The target is the methylated-DNA--protein-cysteine methyltransferase of Streblomastix strix.

Target sequence: MKKYAVFDTPIGKLTAEEDNGSITKLRCVDNSGIIESNTQLFDRLRVWLADYFAGKKSTDNIPVKPSGTEFQLEVWDQLQQIKYGETKTYGEIAKNIAKKRGIDKMSAQAVGQASNRNPIALLIPCHRMVGADGIGGYGHGNSGIESKRTLLKLEGHSNL

Starting binder sequence: QLEKLKEEYAKELRELLEKGPTEEEVRAIYEKYKKKGVLGEMDWEIFLIAVKMMALAIKIEKERAKKASQ

Predicted complex (target, then binder):
């Protein structure tokens, strides 16, 4: 059975979805009518979020299990490799996927579109993927470019 | 060194929040560690929301410990 919790954060209210002991969604959506549950996983997520926004390093590995196409899952896996305080470009991620698949080229636009469908904000750090000459888009369903700028600034990138 | 300062920050902030601090006391930690480079370009408003999240987490932790001891 899926369970829900709402977290008040500096980038807005985030609604978390848990299924079978993993976070499956974390995003800014309409949360009216949600019946919240108190779970040990949500307690861990609460600490993780609080640490993140307070600039503290969290060592907890919050389990995530996003649903998507094979290509989306591959993009989201690449995003998870981007460490706190680092960024990669859309082109760099596309190049990594092309190399891993043994093909010459992968569309940076397709990578961006898959990233925009990321269901689990922060834990899958799509905000760390940027354009070659700027912040790029943030088509995540729960926040816009202002949230991406806030997250990058928090991570040490004040001029993006 | 920055890693040691981050450890001091985490400890000092947790200890302060356990006492139920005033906003002035929270502001003092923010200013102290922002000046030391621990908080980077973090805005006060973001920090305050994060602190409220941490205070809630501590409250929940205490409530669960209380129930476990009953």
């Amino acid at each position: 059975m899926k369970k829900y919790a709402v977290f008040d954060t500096p980038i807005g209210k985030l609604t978390a979805e848990e299924d079978n002991g993993s976070i499956t969604k974390l995003r800014c959506v309409d949360n009216s009518g949600i019946i919240e549950s108190n779970t040990q996983l949500f307690d861990r997520l609460r600490v993780w979020l609080a640490d993140y926004f307070a600039g503290k390093k969290s060592t907890d590995n919050i389990p995530v299990k996003p649903s998507g196409t094979e290509f989306q899952l591959e993009v989201w896996d690449q995003l998870q490799q981007i460490k706190y305080g680092e960024t990669k470009t859309y082109g760099e991620i596309a190049k990594n996927i092309a190399k891993k698949r043994g093909i010459d080229k992968m569309s940076a636009q397709a990578v961006g579109q898959a990233s925009n469908r990321n269901p689990i904000a922060l834990l899958i750090p799509c905000h760390r993927m940027v354009g070659a000459d700027g912040i790029g888009g943030y088509g995540h369903g729960n926040s816009g470019i202002e949230s991406k700028r806030t997250l990058l600034k928090l991570e040490g990138h004040s001029n993006l | 060194q920055l890693e040691k300062l981050k450890e001091e920050y985490a400890k000092e902030l947790r200890e302060l929040l356990e006492k139920g601090p005033t906003e002035e006391e929270v502001r003092a930690i923010y200013e102290k560690y922002k000046k030391k480079g621990v908080l980077g370009e973090m805005d006060w408003e973001i920090f305050l929301i994060a602190v409220k999240m941490m205070a809630l987490a501590i409250k929940i932790e205490k409530e669960r410990a209380k129930k476990a001891s009953q």

All structures and binding effects described here come from computation, and none has been measured.

What does Tyr9→Phe do to the binder? Tyr9, in the first helix, hydrogen-bonds to the backbone of target Ala54 and rests against target Lys56.

Result: The substitution is predicted to be strongly deleterious, and no reliable binding position emerges. Phenylalanine lacks the hydroxyl, so the starting arrangement may depend on that hydrogen bond.

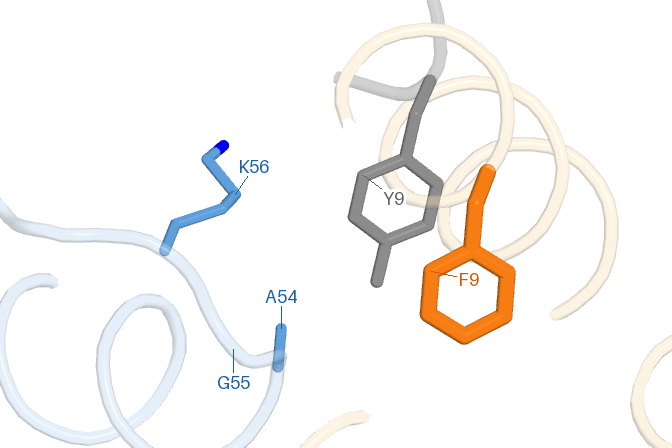
Tyr9→Phe near target Ala54, Gly55 and Lys56, with the old side chain gray, the new one orange and target residues blue. Only one of the repeated predictions is pictured each time, with dashes for its possible hydrogen bonds; a bond that most other predictions lack is treated as absent in the text.

How does Met54→Lys/Leu56→Tyr fare? In the binder's third helix, Met54 lies against target Ala50 and Lys56, while Leu56 meets target Arg46.

Result: The variant scores far below the starting design and cannot be placed with confidence. A positive charge near target Lys56 or a bulky ring near target Arg46 could be responsible.

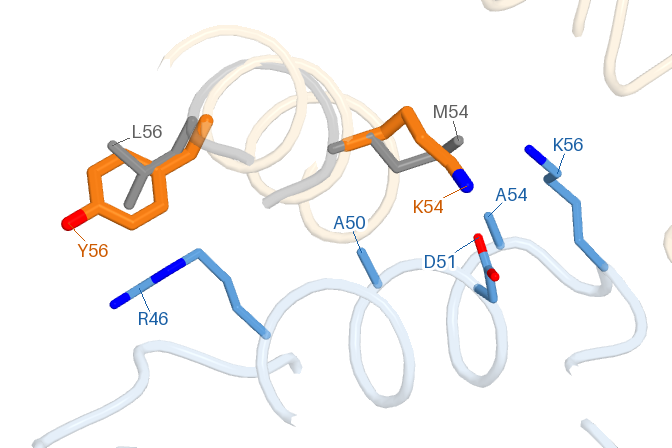
Met54→Lys/Leu56→Tyr laid onto the earlier design's pose, with target Arg46, Ala50, Asp51, Ala54 and Lys56.

What about Tyr9→Phe/Glu41→Asp? Alongside the change at Tyr9, this shortens a binder loop residue that touches target Lys153.

Result: The pair is computed to be highly unfavorable, again with no dependable placement. Phe9 does the same alone, so little can be learned about Asp41.

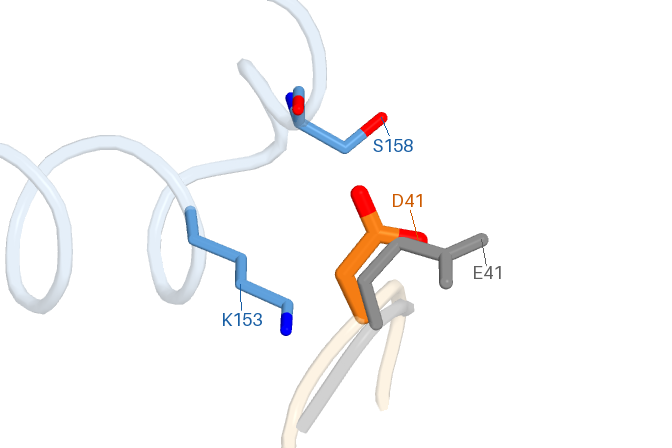
Glu41→Asp laid onto the earlier design's pose, with target Lys153 and Ser158.

What follows from Ile46→Ala? This third-helix isoleucine sits against target Pro10.

Result: It is predicted to be beneficial and becomes the best design so far. Ala46 still touches the proline, but the binder shifts. Its Lys6 gains hydrogen bonds to target Tyr84 and the backbone of target Leu154, and its Glu41 forms a salt bridge with target Lys153. Binder Tyr9 gives up its hydrogen bond, while binder Met42 and Ala50 lose packing on target Ala54 and Phe53, respectively. The smaller side chain probably lets the binder settle differently.

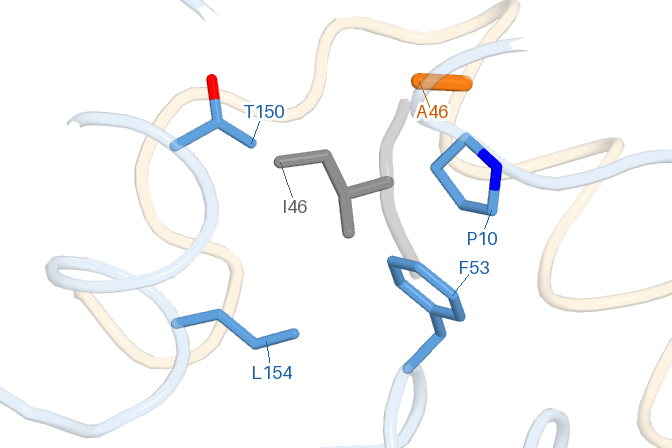
Ile46→Ala with target Pro10, Phe53, Thr150 and Leu154.

How does the Ala46 design respond to Ile49→Leu? One turn along the helix, Ile49 covers target Asp8, Thr9 and Pro10.

Result: The variant scores far below the best design so far. Leu49 keeps Thr9 and Pro10 but loses Asp8. The two side chains are isomers, so shape is the likely issue: isoleucine branches closer to the backbone.

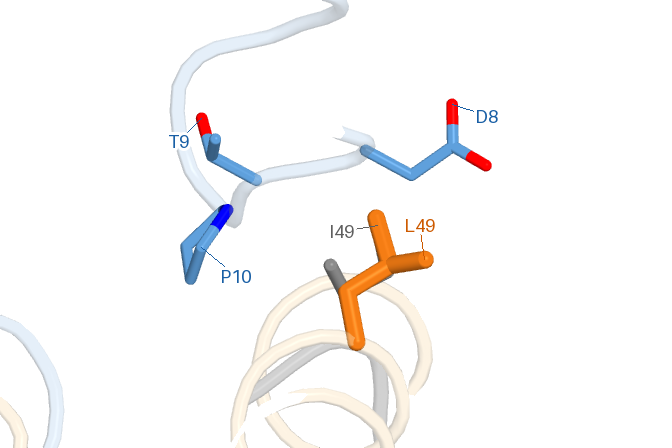
Ile49→Leu with target Asp8, Thr9 and Pro10.

What happens with Ala10→His/Arg64→Tyr? Ala10, in the binder's first helix, touches target Lys56. Arg64, late in the third helix, now only grazes target Asp43 and Arg44.

Result: The pair is computed to be favorable and is carried forward. His10 keeps the Lys56 contact and hydrogen-bonds to target Asp51, while Tyr64 lies against target Asp43 and hydrogen-bonds to it. Each ring offers a donor to an acidic side chain, and either or both may account for the gain.

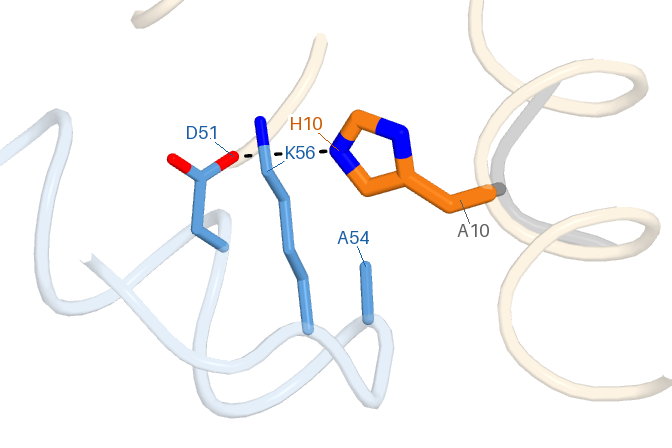
Ala10→His with target Asp51, Ala54 and Lys56.

Where does Lys6→Asn/Tyr9→Trp lead? Binder Lys6 hydrogen-bonds to target Tyr84 and the backbone of target Leu154 and Glu155. Binder Tyr9 rests on target Ala54.

Result: This variant is predicted to be deleterious. Asn6 keeps the Leu154 bond and touches target Gly55, but misses Tyr84 and Glu155. Trp9 stays on Ala54, and binder His10 loses its bond to target Asp51. Asparagine's shorter reach is a plausible cause, though the larger ring may contribute.

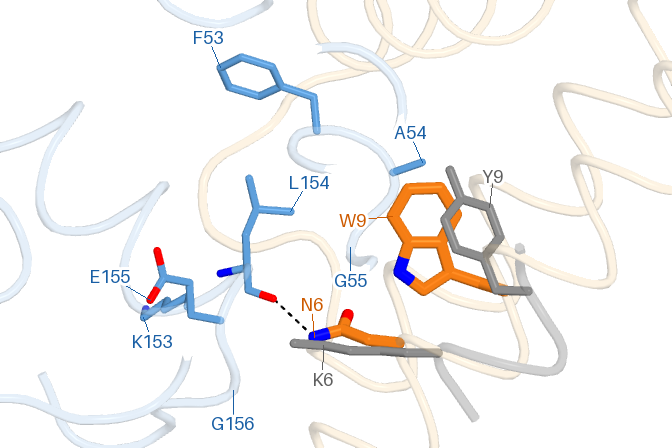
Lys6→Asn/Tyr9→Trp with target Phe53, Ala54, Gly55 and Lys153 through Gly156.

What is the effect of Val38→Ala? This binder loop residue makes only glancing contact with target Leu154.

Result: The substitution is computed to be highly unfavorable, leaving the binder's placement uncertain. So faint a contact does not explain this, but the valine may support the binder's own loop.

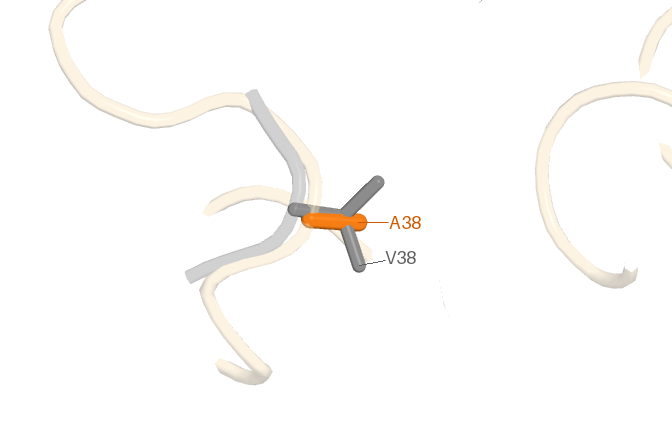
Val38→Ala laid onto the earlier design's pose, with no target residue close enough to draw.

What does Lys6→Glu do? It reverses the charge of the binder residue that bonds to target Tyr84 and the Leu154 and Glu155 backbone.

Result: The variant falls far below the best design so far in score. Glu6 finds no lasting partner, and binder Leu2, Tyr9 and His10 lose their links to target Gly156, Ala54 and Asp51, respectively. Backbone carbonyls need a donor, which lysine supplies and a carboxylate cannot, and that probably explains the loss.

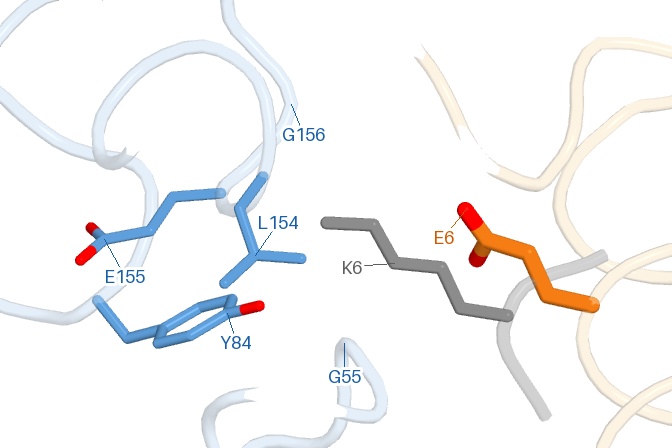
Lys6→Glu with target Gly55, Tyr84, Leu154, Glu155 and Gly156.

How does Ile49→Leu/Ala50→Gly compare? Binder Ile49 spans target Asp8 through Pro10, and binder Ala50 brushes target Pro10 and Phe53.

Result: The combination is predicted to be strongly deleterious. Leu49 again loses Asp8, and Gly50 only skims Pro10. Glycine can weaken a helix, but the leucine alone was already costly.

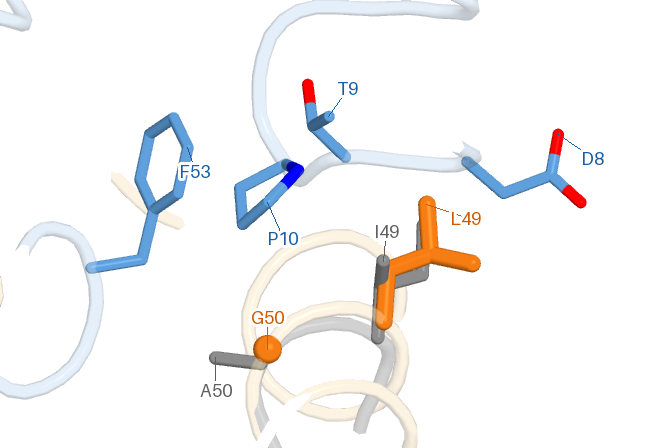
Ile49→Leu/Ala50→Gly with target Asp8, Thr9, Pro10 and Phe53.

What does Tyr9→Phe do in the present design? Binder Tyr9 now touches target Ala54 without a hydrogen bond.

Result: It is predicted to be neutral and is not kept. Phe9 makes the same contact. The hydroxyl seems to have become dispensable once the binder shifted, so one substitution can have very different effects in different poses.

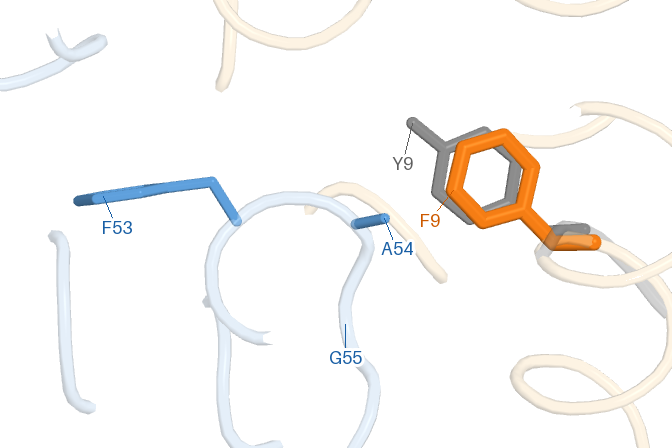
Tyr9→Phe with target Phe53, Ala54 and Gly55.

And Glu41→Lys? Binder Glu41 hydrogen-bonds to target Thr150 and forms a salt bridge with target Lys153.

Result: The change is computed to be unfavorable. Lys41 still touches Lys153 but loses both polar interactions, and the like charges probably repel.

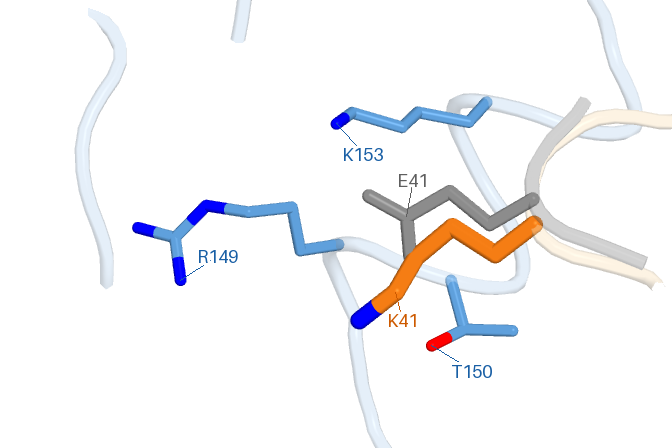
Glu41→Lys with target Arg149, Thr150 and Lys153.

What comes of His10→Tyr/Glu41→Gln? Binder His10 bonds to target Asp51 and touches target Lys56, while binder Glu41 engages target Thr150 and Lys153.

Result: The variant scores above the best design so far and replaces it. Tyr10 keeps the Asp51 bond and packs across target Asp51, Ala54 and Lys56. Gln41 hydrogen-bonds to Thr150 and Lys153, with no salt bridge, and binder Ile49 slips off target Pro10. The broader ring may help, as may the amide, but their effects are not separated.

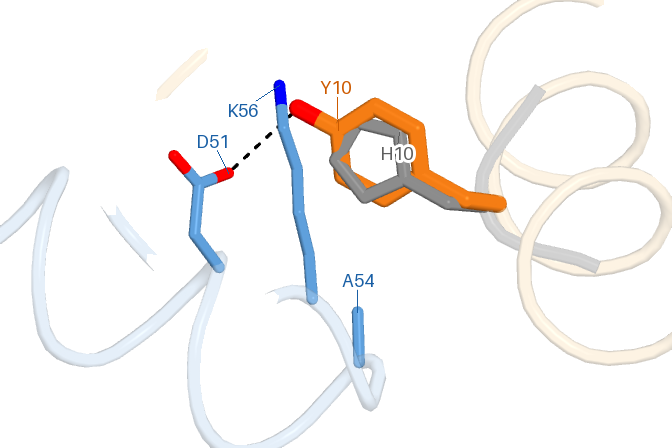
His10→Tyr with target Asp51, Ala54 and Lys56.

How does Tyr9→Phe/Leu48→Gln fare? Binder Tyr9 lies on target Ala54, while Leu48, in the third helix, has no consistent target contact.

Result: The pair is predicted to be neutral and is set aside. Phe9 preserves the packing and Gln48 stays clear of the target, so the interface appears little changed.

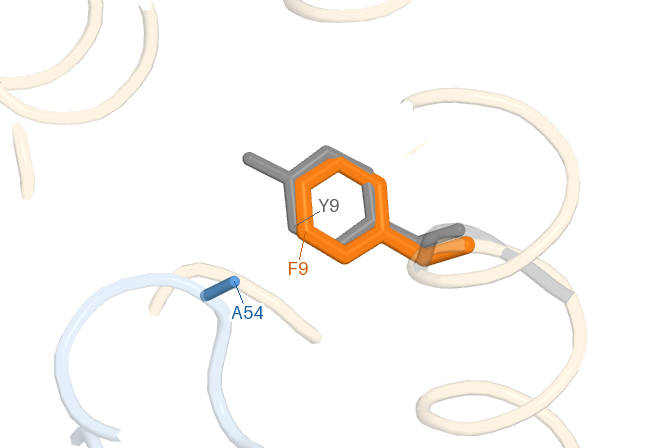
Tyr9→Phe with target Ala54.

What about Gln41→Asp/Ala50→Leu? Binder Gln41 bonds to target Thr150 and Lys153, and binder Ala50 lightly touches target Pro10 and Phe53.

Result: It scores about level with the best design so far, which stays. Asp41 trades the hydrogen bonds for a salt bridge with Lys153. Leu50 reaches target Phe53 and Ala54, while binder Met54 moves from target Ala50 to target Ala54 and binder Lys6 and Tyr10 lose some packing. Gains and losses may cancel.

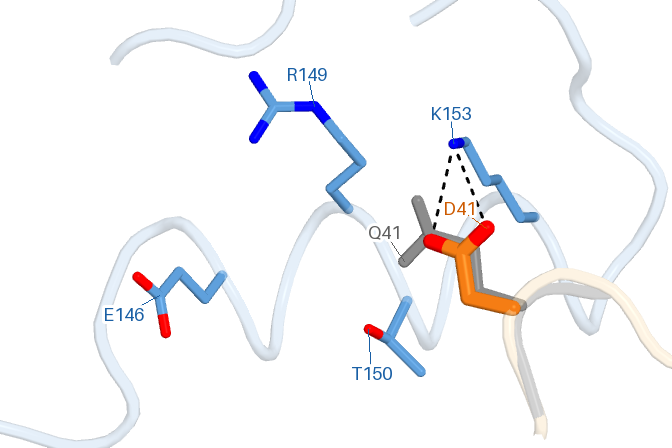
Gln41→Asp with target Glu146, Arg149, Thr150 and Lys153.

What happens with Gln41→Asp/Leu56→Glu? The same loop glutamine changes along with binder Leu56, which lies against target Arg46.

Result: The computed effect is neutral, and neither substitution is retained. Asp41 again pairs with Lys153, and binder Glu3 gains a salt bridge with target Lys57. Glu56 only grazes Arg46, a reminder that opposite charges need suitable geometry to pair.

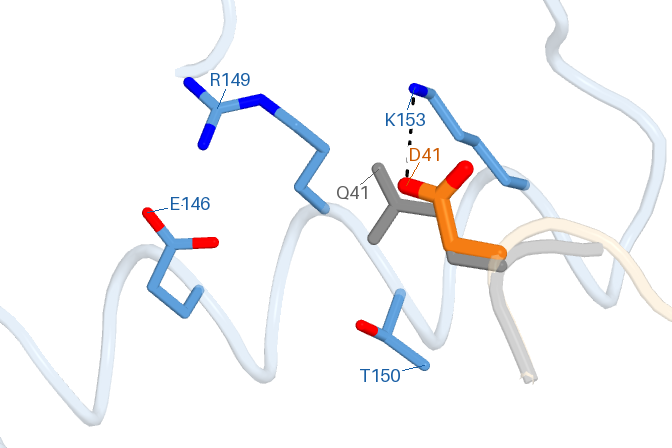
Gln41→Asp with target Glu146, Arg149, Thr150 and Lys153.

What does Tyr9→Phe do alone, now that Tyr10 is its neighbor? Binder Tyr9 still rests on target Ala54.

Result: It is predicted to be neutral, and the tyrosine stays. Phe9 holds the same contact, suggesting that the ring suffices here.

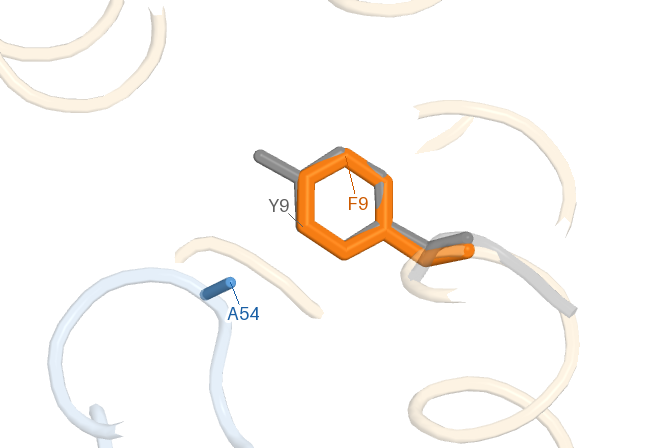
Tyr9→Phe with target Ala54.

The best design overall carries Ala10→Tyr/Glu41→Gln/Ile46→Ala/Arg64→Tyr. It scores far above the start, and its interface is predicted with confidence.

Final binder sequence: QLEKLKEEYYKELRELLEKGPTEEEVRAIYEKYKKKGVLGQMDWEAFLIAVKMMALAIKIEKEYAKKASQ

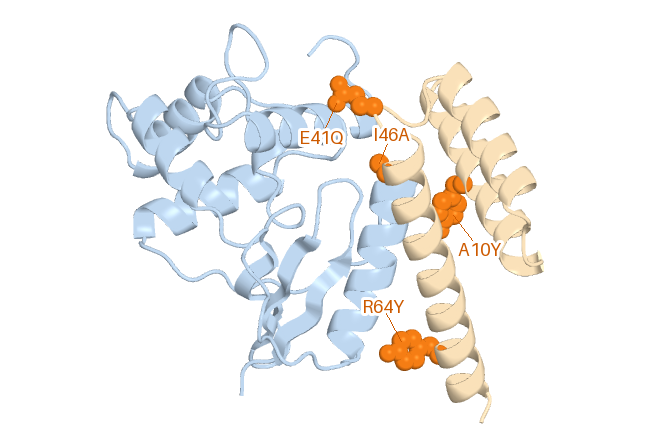
The whole final complex, with the target pale blue, the binder pale orange and side chains that differ from the start as orange spheres.

Against this target, the predictions favor a largely nonpolar third helix with well-placed polar contacts around it. On that helix, they favor a small alanine at binder position 46 against target Pro10, and isoleucine at 49 against target Asp8 and Thr9. Binder Met53 covers target Thr9, Leu49, Ala50 and Phe53, while binder Met54, Leu56, Ala57 and Ile60 extend the packing over target Ala50, Arg46 and Val47. Of these five, only Met54 and Leu56 were varied, and never alone.

Around this core, the predictions favor a long, positive donor at binder position 6 for target Tyr84 and the Leu154 backbone, and an aromatic ring at 9 over target Ala54. Tyrosines at 10 and 64 bond to target Asp51 and Asp43, although each arrived with another substitution. Position 41 suits an amide or acid facing target Lys153.

The predictions argue against glutamate at binder position 6, lysine at 41, leucine at 49 and alanine at 38, as well as the pairs Asn6/Trp9 and Lys54/Tyr56. They also favor keeping the hydroxyl of binder Tyr9 in a pose where it bonds to the target backbone.